The binder covers a mostly helical face of the response regulatory domain of YxdJ, a transcriptional regulatory protein from Bacillus subtilis. Methionine, valine and tyrosine side chains form a nonpolar patch there, bordered by acidic residues and arginines.

Target sequence: KIMIVEDSEDIRGLLQNYLEKYGYQTVVAADFTAVLDVFLREKPDVVLLDINLPAYDGYYWCRQIRQHSTSPIIFISARSGEMDQVMAIENGGDDYIEKPFSYDIVLAKIKSQI

Starting minibinder: GLDRLRRALRRWIRAAREGRPLEDVEAELRKVFAEHRKVRDRPEYRDALEGYMDGIAKVYIEYSDAEDASPEEKRRRSRRPADELDALL

Predicted starting complex, target first:
């Protein structure tokens, strides 16, 4: 089960369609003030987490989830420099995916975490 | 230690407030993070970093989102999160 936290409806839909085509169940967080609640309810195997979100940023939600779980969290980021990698690690993330992304890369990174 | 982390963060905040390029101060900050992780079994260091991290993330996101903006816009967007982090240091 892959949890997707992404505020772009188009990107979210494309991710769901691609992952479901390859046999993954997907869940989405539609209320960006309640991401932790969805995580605790759905108990996903991997979280895809956008950094730029309404209300609270993705680093915030990663830290919240880490108070409860070691489940893999892969950030979705517009940047992939050295500081972006450090920020992912320091906030408890396991990996990142740069936008615009290749769906083959998304799948490979999910498989590496399972 | 913690004094080195706080100094690096203050330099980083100052650069962000001034709208300056961040490469040198980020390089220093990355070295400090790497050294801090070598002593991660010391709860005082981990707890302090956890306390600062919300502010660090806010400054980083606001400055990064303004990457193509003028120095004045970078300063304006970074001001509040930088002030909030500085108050913790």
């Amino acid at each position: 089960k892959i949890m997707i936290v992404e505020d772009s409806e188009d990107i979210r839909g494309l991710l769901q369609n691609y992952l479901e085509k390859y046999g993954y169940q997907t869940v989405v967080a539609a209320d960006f003030t309640a991401v932790l609640d969805v995580f605790l309810r759905e108990k996903p195997d991997v979280v895809l987490l956008d950094i730029n979100l309404p209300a609270y940023d993705g680093y915030y939600w990663c830290r919240q989830i880490r108070q409860h779980s070691t489940s893999p969290i892969i950030f979705i980021s517009a940047r992939s420099g050295e500081m972006d990698q450090v920020m992912a690690i320091e906030n408890g993330g396991d990996d990142y995916i740069e936008k615009p992304f290749s769906y083959d890369i998304v799948l490979a990174k999910i498989k590496s975490q399972i | 230690g913690l004094d080195r982390l706080r100094r690096a963060l203050r330099r980083w905040i100052r650069a962000a407030r001034e709208g300056r390029p961040l490469e040198d101060v980020e390089a220093e900050l990355r070295k400090v993070f790497a050294e801090h992780r070598k002593v991660r079994d010391r709860p005082e260091y981990r707890d302090a970093l956890e306390g600062y991290m919300d502010g660090i993330a806010k400054v980083y996101i606001e400055y990064s989102d303004a990457e193509d903006a003028s120095p004045e816009e970078k300063r304006r967007r970074s001001r509040r999160p930088a002030d909030e982090l500085d108050a913790l240091l």

All structures and outcomes here come from computational prediction, and no binding has been measured. Each candidate adds one mutation to the incumbent, the best binder so far, whose second and third helices face the target.

## Candidate 1: I61V

The binder's Ile61, in helix 3, rests against the target's Ile51, Asp57 and Tyr59. With valine, the ranking is essentially unchanged, and the incumbent stays. The shorter side chain no longer reaches target Ile51, and binder Ser64 and Asp65 lose target Arg79, so these contacts seem dispensable here.

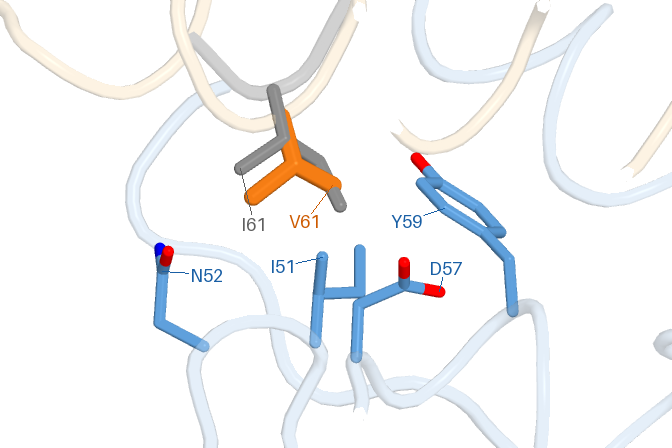
I61V near target Ile51, Asp57 and Tyr59, with the old side chain gray, the new one orange and target residues blue. In every panel, a dashed line is a polar contact in that particular model; the text counts only contacts that most of the models share.

## Candidate 2: R30F

In helix 2, the binder's Arg30 lies across target Glu82, Met83 and Val86 and forms a salt bridge with Glu82. Predicted affinity falls sharply with phenylalanine, which is dropped. No reliable complex emerges, plausibly because a rigid, uncharged ring cannot pair with the glutamate.

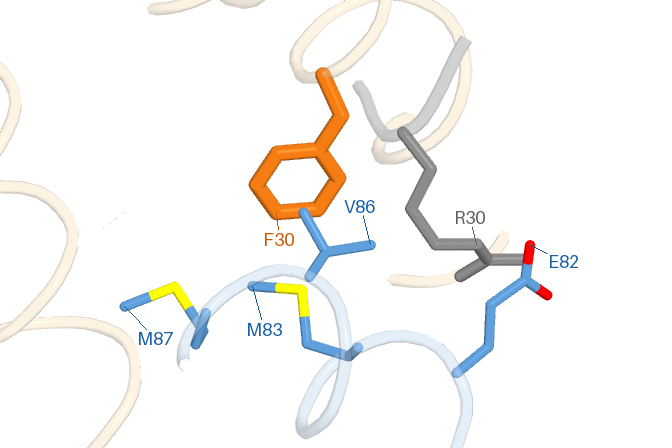
R30F with target Glu82, Met83, Val86 and Met87.

## Candidate 3: L49H

The binder's Leu49, in helix 3, only grazes target Glu90. The histidine candidate ranks far better and becomes the incumbent. His49 hydrogen-bonds to both the side chain and backbone of that glutamate, while binder Met53 loses contact with it. A polar ring likely suits this acidic spot better than leucine, which cannot donate side-chain hydrogen bonds.

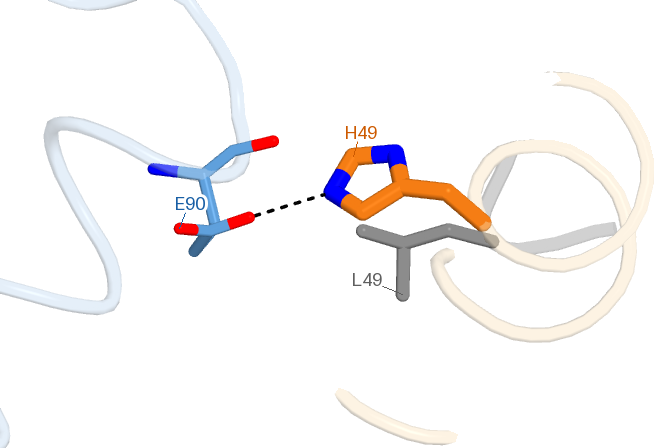
L49H beside target Glu90.

## Candidate 4: I61M

Binder Ile61, still touching target Ile51, Asp57 and Tyr59, now becomes methionine. Predicted affinity holds level, and isoleucine stays. Met61 keeps the same partners. Together with the valine result, this suggests that the site accepts nonpolar chains of several shapes.

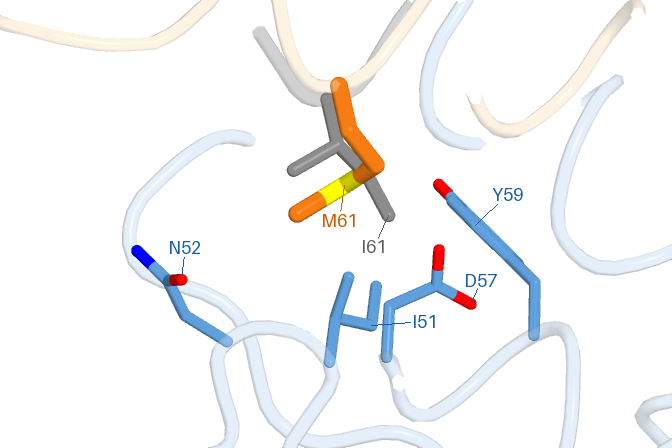
I61M with target Ile51, Asn52, Asp57 and Tyr59.

## Candidate 5: E67Y

Glu67 sits in a binder loop and has no lasting contact with the target. Tyrosine here ranks much worse and is set aside. The model cannot place this binder with confidence, and the original contacts do not explain why.

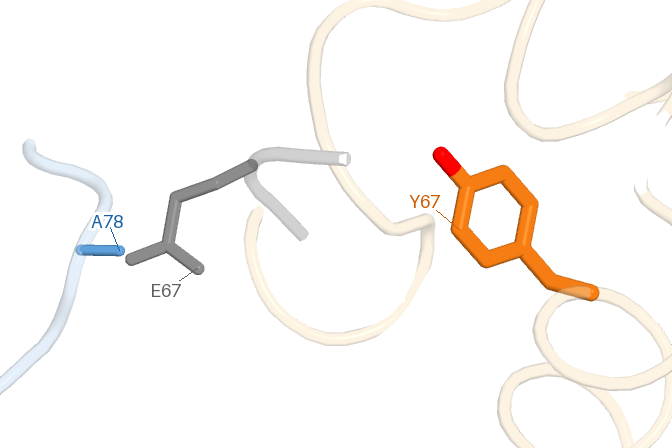
E67Y laid onto the earlier design's pose, near target Ala78.

## Candidate 6: Y60R

The binder's Tyr60, in helix 3, lies against target Met83, Asp84 and Met87, hydrogen-bonding to the side chain and backbone of Asp84. Arginine brings a large fall in predicted affinity and is rejected. It keeps Met83 and forms a salt bridge with Asp84, but loses Met87 and sits close to the target's positively charged Arg79. Lost ring packing and repulsion probably outweigh the new charge pair.

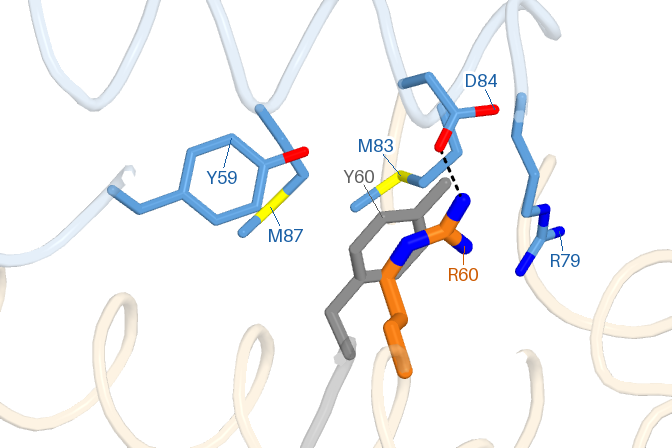
Y60R among target Arg79, Met83, Asp84 and Met87.

## Candidate 7: H36Y

His36, in the binder's helix 2, makes no persistent contact with the target. The tyrosine version ranks worse, so histidine remains. Tyr36 has no regular target partner either, leaving the decline unexplained by contacts.

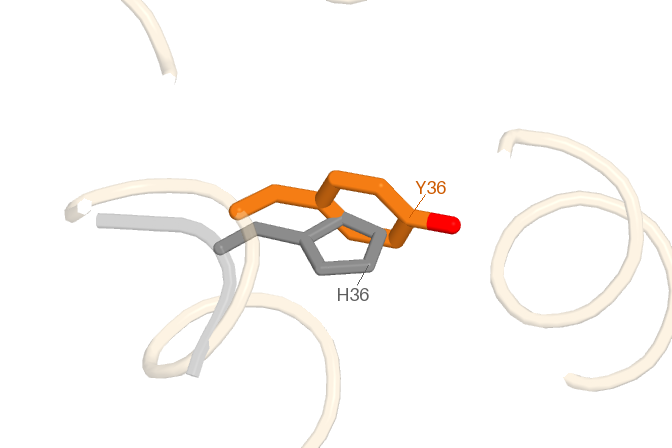
H36Y, with no target residue close enough to be drawn.

## Candidate 8: K58R

The binder's Lys58, in helix 3, just brushes target Asp57. Swapping in arginine leaves the ranking about where it was, and the incumbent stands. Arg58 is equally peripheral, which probably makes the two positive side chains interchangeable.

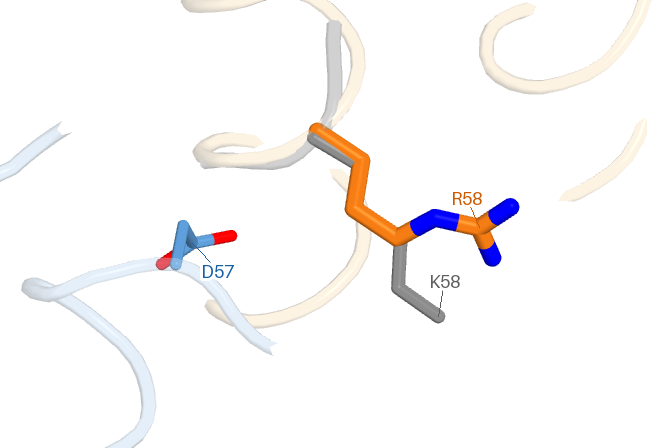
K58R beside target Asp57.

## Candidate 9: R30K

Binder Arg30, which pairs with target Glu82 and leans on Met83 and Val86, changes to lysine. Predicted affinity falls, and arginine is retained. Lys30 preserves the salt bridge and the Val86 contact and hydrogen-bonds to target Gln85, but loses Met83. Since phenylalanine fares worse still, the site seems to favor positive charge combined with arginine's reach and packing.

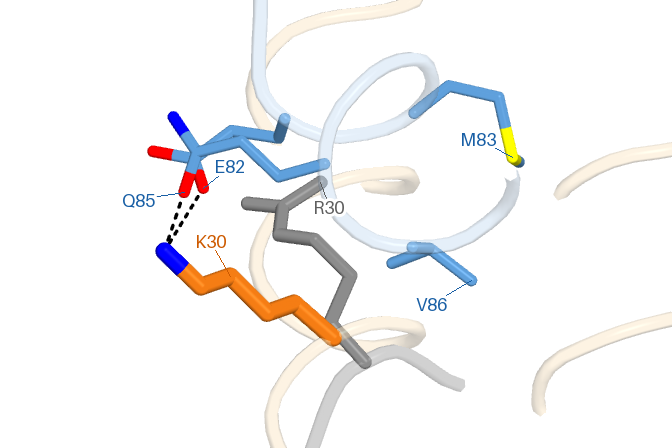
R30K with target Glu82, Met83, Gln85 and Val86.

## Candidate 10: R40H

From a binder loop, Arg40 forms a salt bridge with target Glu90. With histidine the design ranks far worse, and the mutation is discarded. His40 has no stable target contact, and binder Arg37 slips off target Ile89. Shorter and mostly neutral, histidine probably cannot maintain the link to the glutamate.

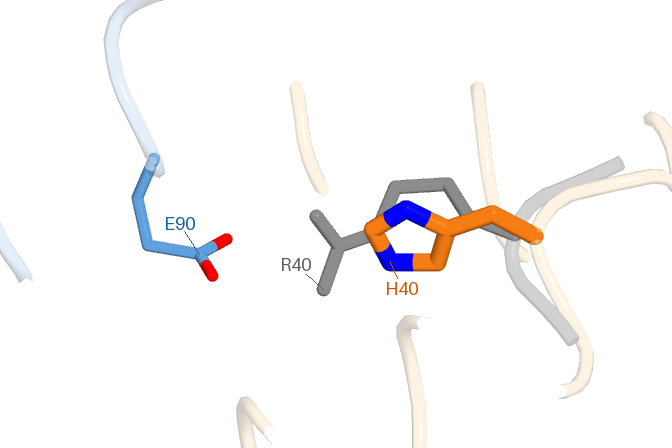
R40H near target Glu90.

## Candidate 11: A57L

The binder's Ala57, in helix 3, sits against target Tyr59. Predicted affinity falls steeply when it becomes leucine, so alanine stays. The prediction settles on no dependable binding arrangement. The helix may lie too close to the target to admit a larger side chain.

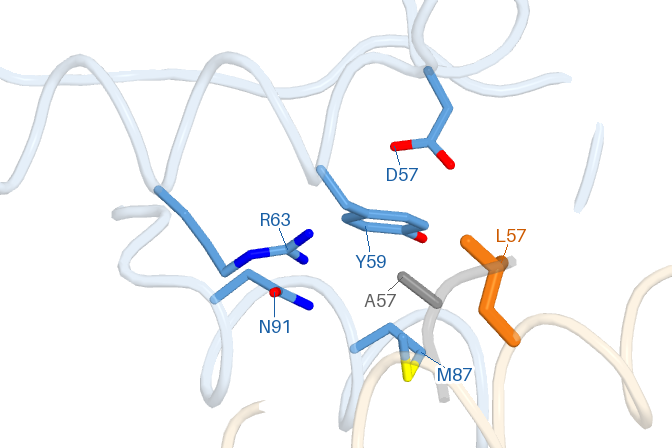
A57L among target Asp57, Tyr59, Arg63, Met87 and Asn91.

## Candidate 12: E26A

Binder Glu26, in helix 2, rests on target Met83. Trimming it to alanine ranks worse and is not kept. Ala26 touches target Glu82 and Met83, and binder Trp12 and Glu23 pick up contacts there. However, binder Arg30 loses Met83, and binder Tyr60 loses its hydrogen bond to the target's Asp84 backbone. The longer glutamate may help hold the helices in a more favorable position.

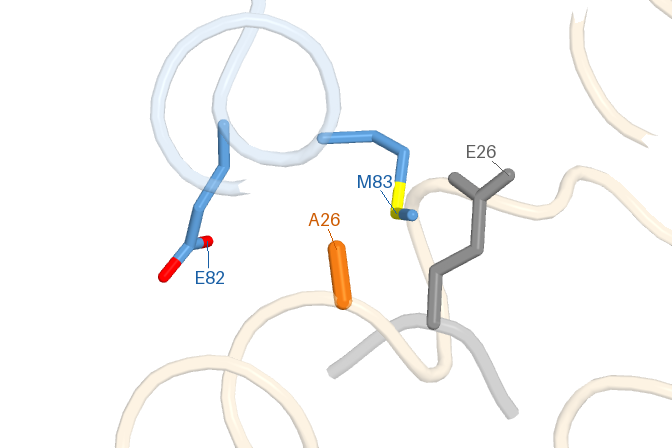
E26A beside target Glu82 and Met83.

## Candidate 13: F33K

The ring of binder Phe33, in helix 2, covers target Val86 and Glu90. Lysine lowers predicted affinity greatly, and the incumbent is kept. No trustworthy docked structure results. Although lysine could in principle pair with the glutamate, it probably cannot replace a broad nonpolar face against the valine.

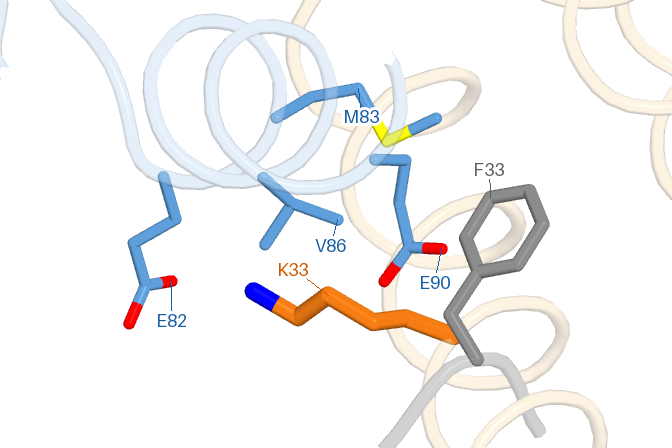
F33K laid onto the earlier design's pose, with target Glu82, Met83, Val86 and Glu90.

## Candidate 14: E67R

The binder's loop residue Glu67, which has no regular target partner, now becomes arginine. This candidate ranks better and takes over as the incumbent, with His49 carried along. Arg67 lies near target Arg79, a like-charge approach that does not explain the gain.

Elsewhere, binder Glu50 gains a salt bridge with target Arg63, binder Phe33 reaches target Met87, and binder Met53 regains target Glu90. The binder's Arg30 and Arg37 give up some packing. The benefit may come from this resettling. Given the tyrosine result, merely removing the glutamate appears insufficient.

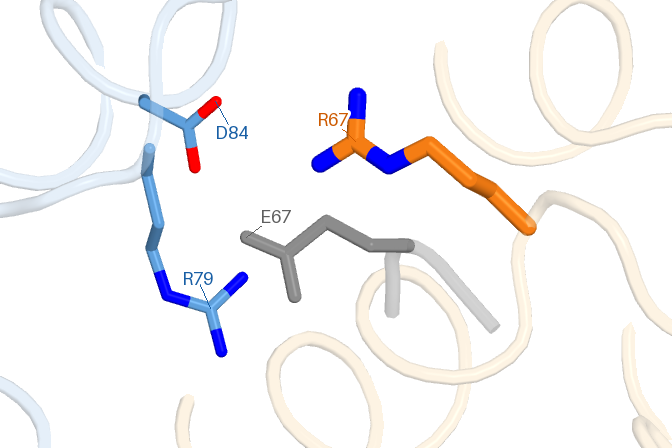
E67R near target Arg79 and Asp84, with the old binder laid onto the new pose.

## Candidate 15: A57E

Binder Ala57, in contact with target Tyr59, is replaced by glutamate. The result ranks far worse and is not carried forward. As with leucine, the binder's placement is uncertain. Both a nonpolar and a charged replacement fare badly, which points to lack of room as the likely cause.

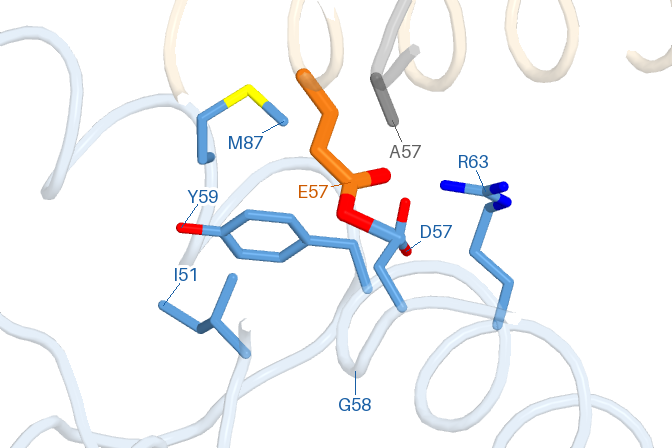
A57E among target Asp57, Tyr59, Arg63 and Met87.

## Candidate 16: M53F

The binder's Met53, in helix 3, nestles against target Arg63 and Glu90. With phenylalanine, predicted affinity falls a long way, so methionine is retained. The model finds no convincing complex. A flexible chain can perhaps thread between these residues where a stiff ring cannot.

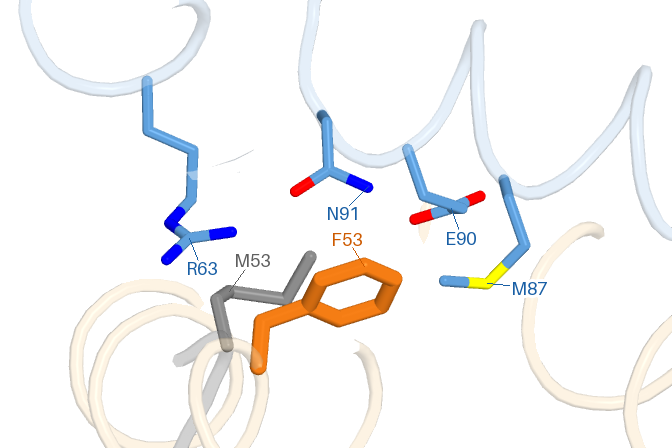
M53F with target Arg63, Met87, Glu90 and Asn91.

## Candidate 17: F33S

Binder Phe33, now touching target Val86, Met87 and Glu90, changes to serine. The candidate ranks worse, and the incumbent stays. Ser33 hydrogen-bonds to Glu90 but gives up the nonpolar packing, and binder Arg40 loses its salt bridge to that glutamate. As with lysine, a polar group seems a poor substitute for the ring.

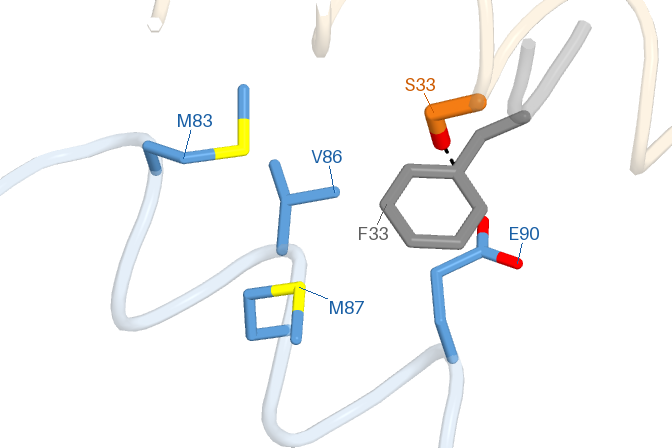
F33S with target Met83, Val86, Met87 and Glu90.

## What the predictions favor

The best design overall is candidate 14, carrying L49H and E67R. It ranks far better than the starting binder, and its interface is predicted with confidence.

Final sequence: GLDRLRRALRRWIRAAREGRPLEDVEAELRKVFAEHRKVRDRPEYRDAHEGYMDGIAKVYIEYSDARDASPEEKRRRSRRPADELDALL

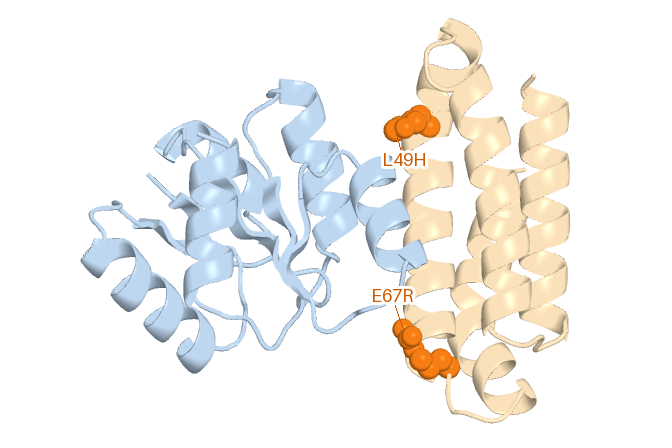
The final complex, with the target pale blue, the binder pale orange and side chains that differ from the start shown as orange spheres.

The predictions favor nonpolar cover for the target's Met83, Val86 and Met87. Binder Phe33 and Tyr60 supply aromatic rings, supported by Leu29, Ile56 and the long side chain of Glu26. Binder position 57 does best as a small alanine against target Tyr59, and position 53 as a flexible methionine. Position 61 tolerates isoleucine, valine or methionine.

Around this patch, the models favor complementary charges. Binder Arg30 pairs with target Glu82, and binder Arg37 and Arg40 with target Glu90. The binder's Glu50 and Asp54 meet target Arg63, and its Asp65 meets target Arg79. Histidine is preferred to leucine at binder position 49, although its hydrogen bonds to target Glu90 are not among the final model's steady contacts. Arginine is preferred at binder position 67, apparently for indirect reasons.

In the binder, the predictions argue against enlarging Ala57, placing rings at 30 or 53, introducing tyrosine at 36 or 67, shortening Glu26, Arg30 or Arg40, and trading the rings at 33 and 60 for polar or charged side chains.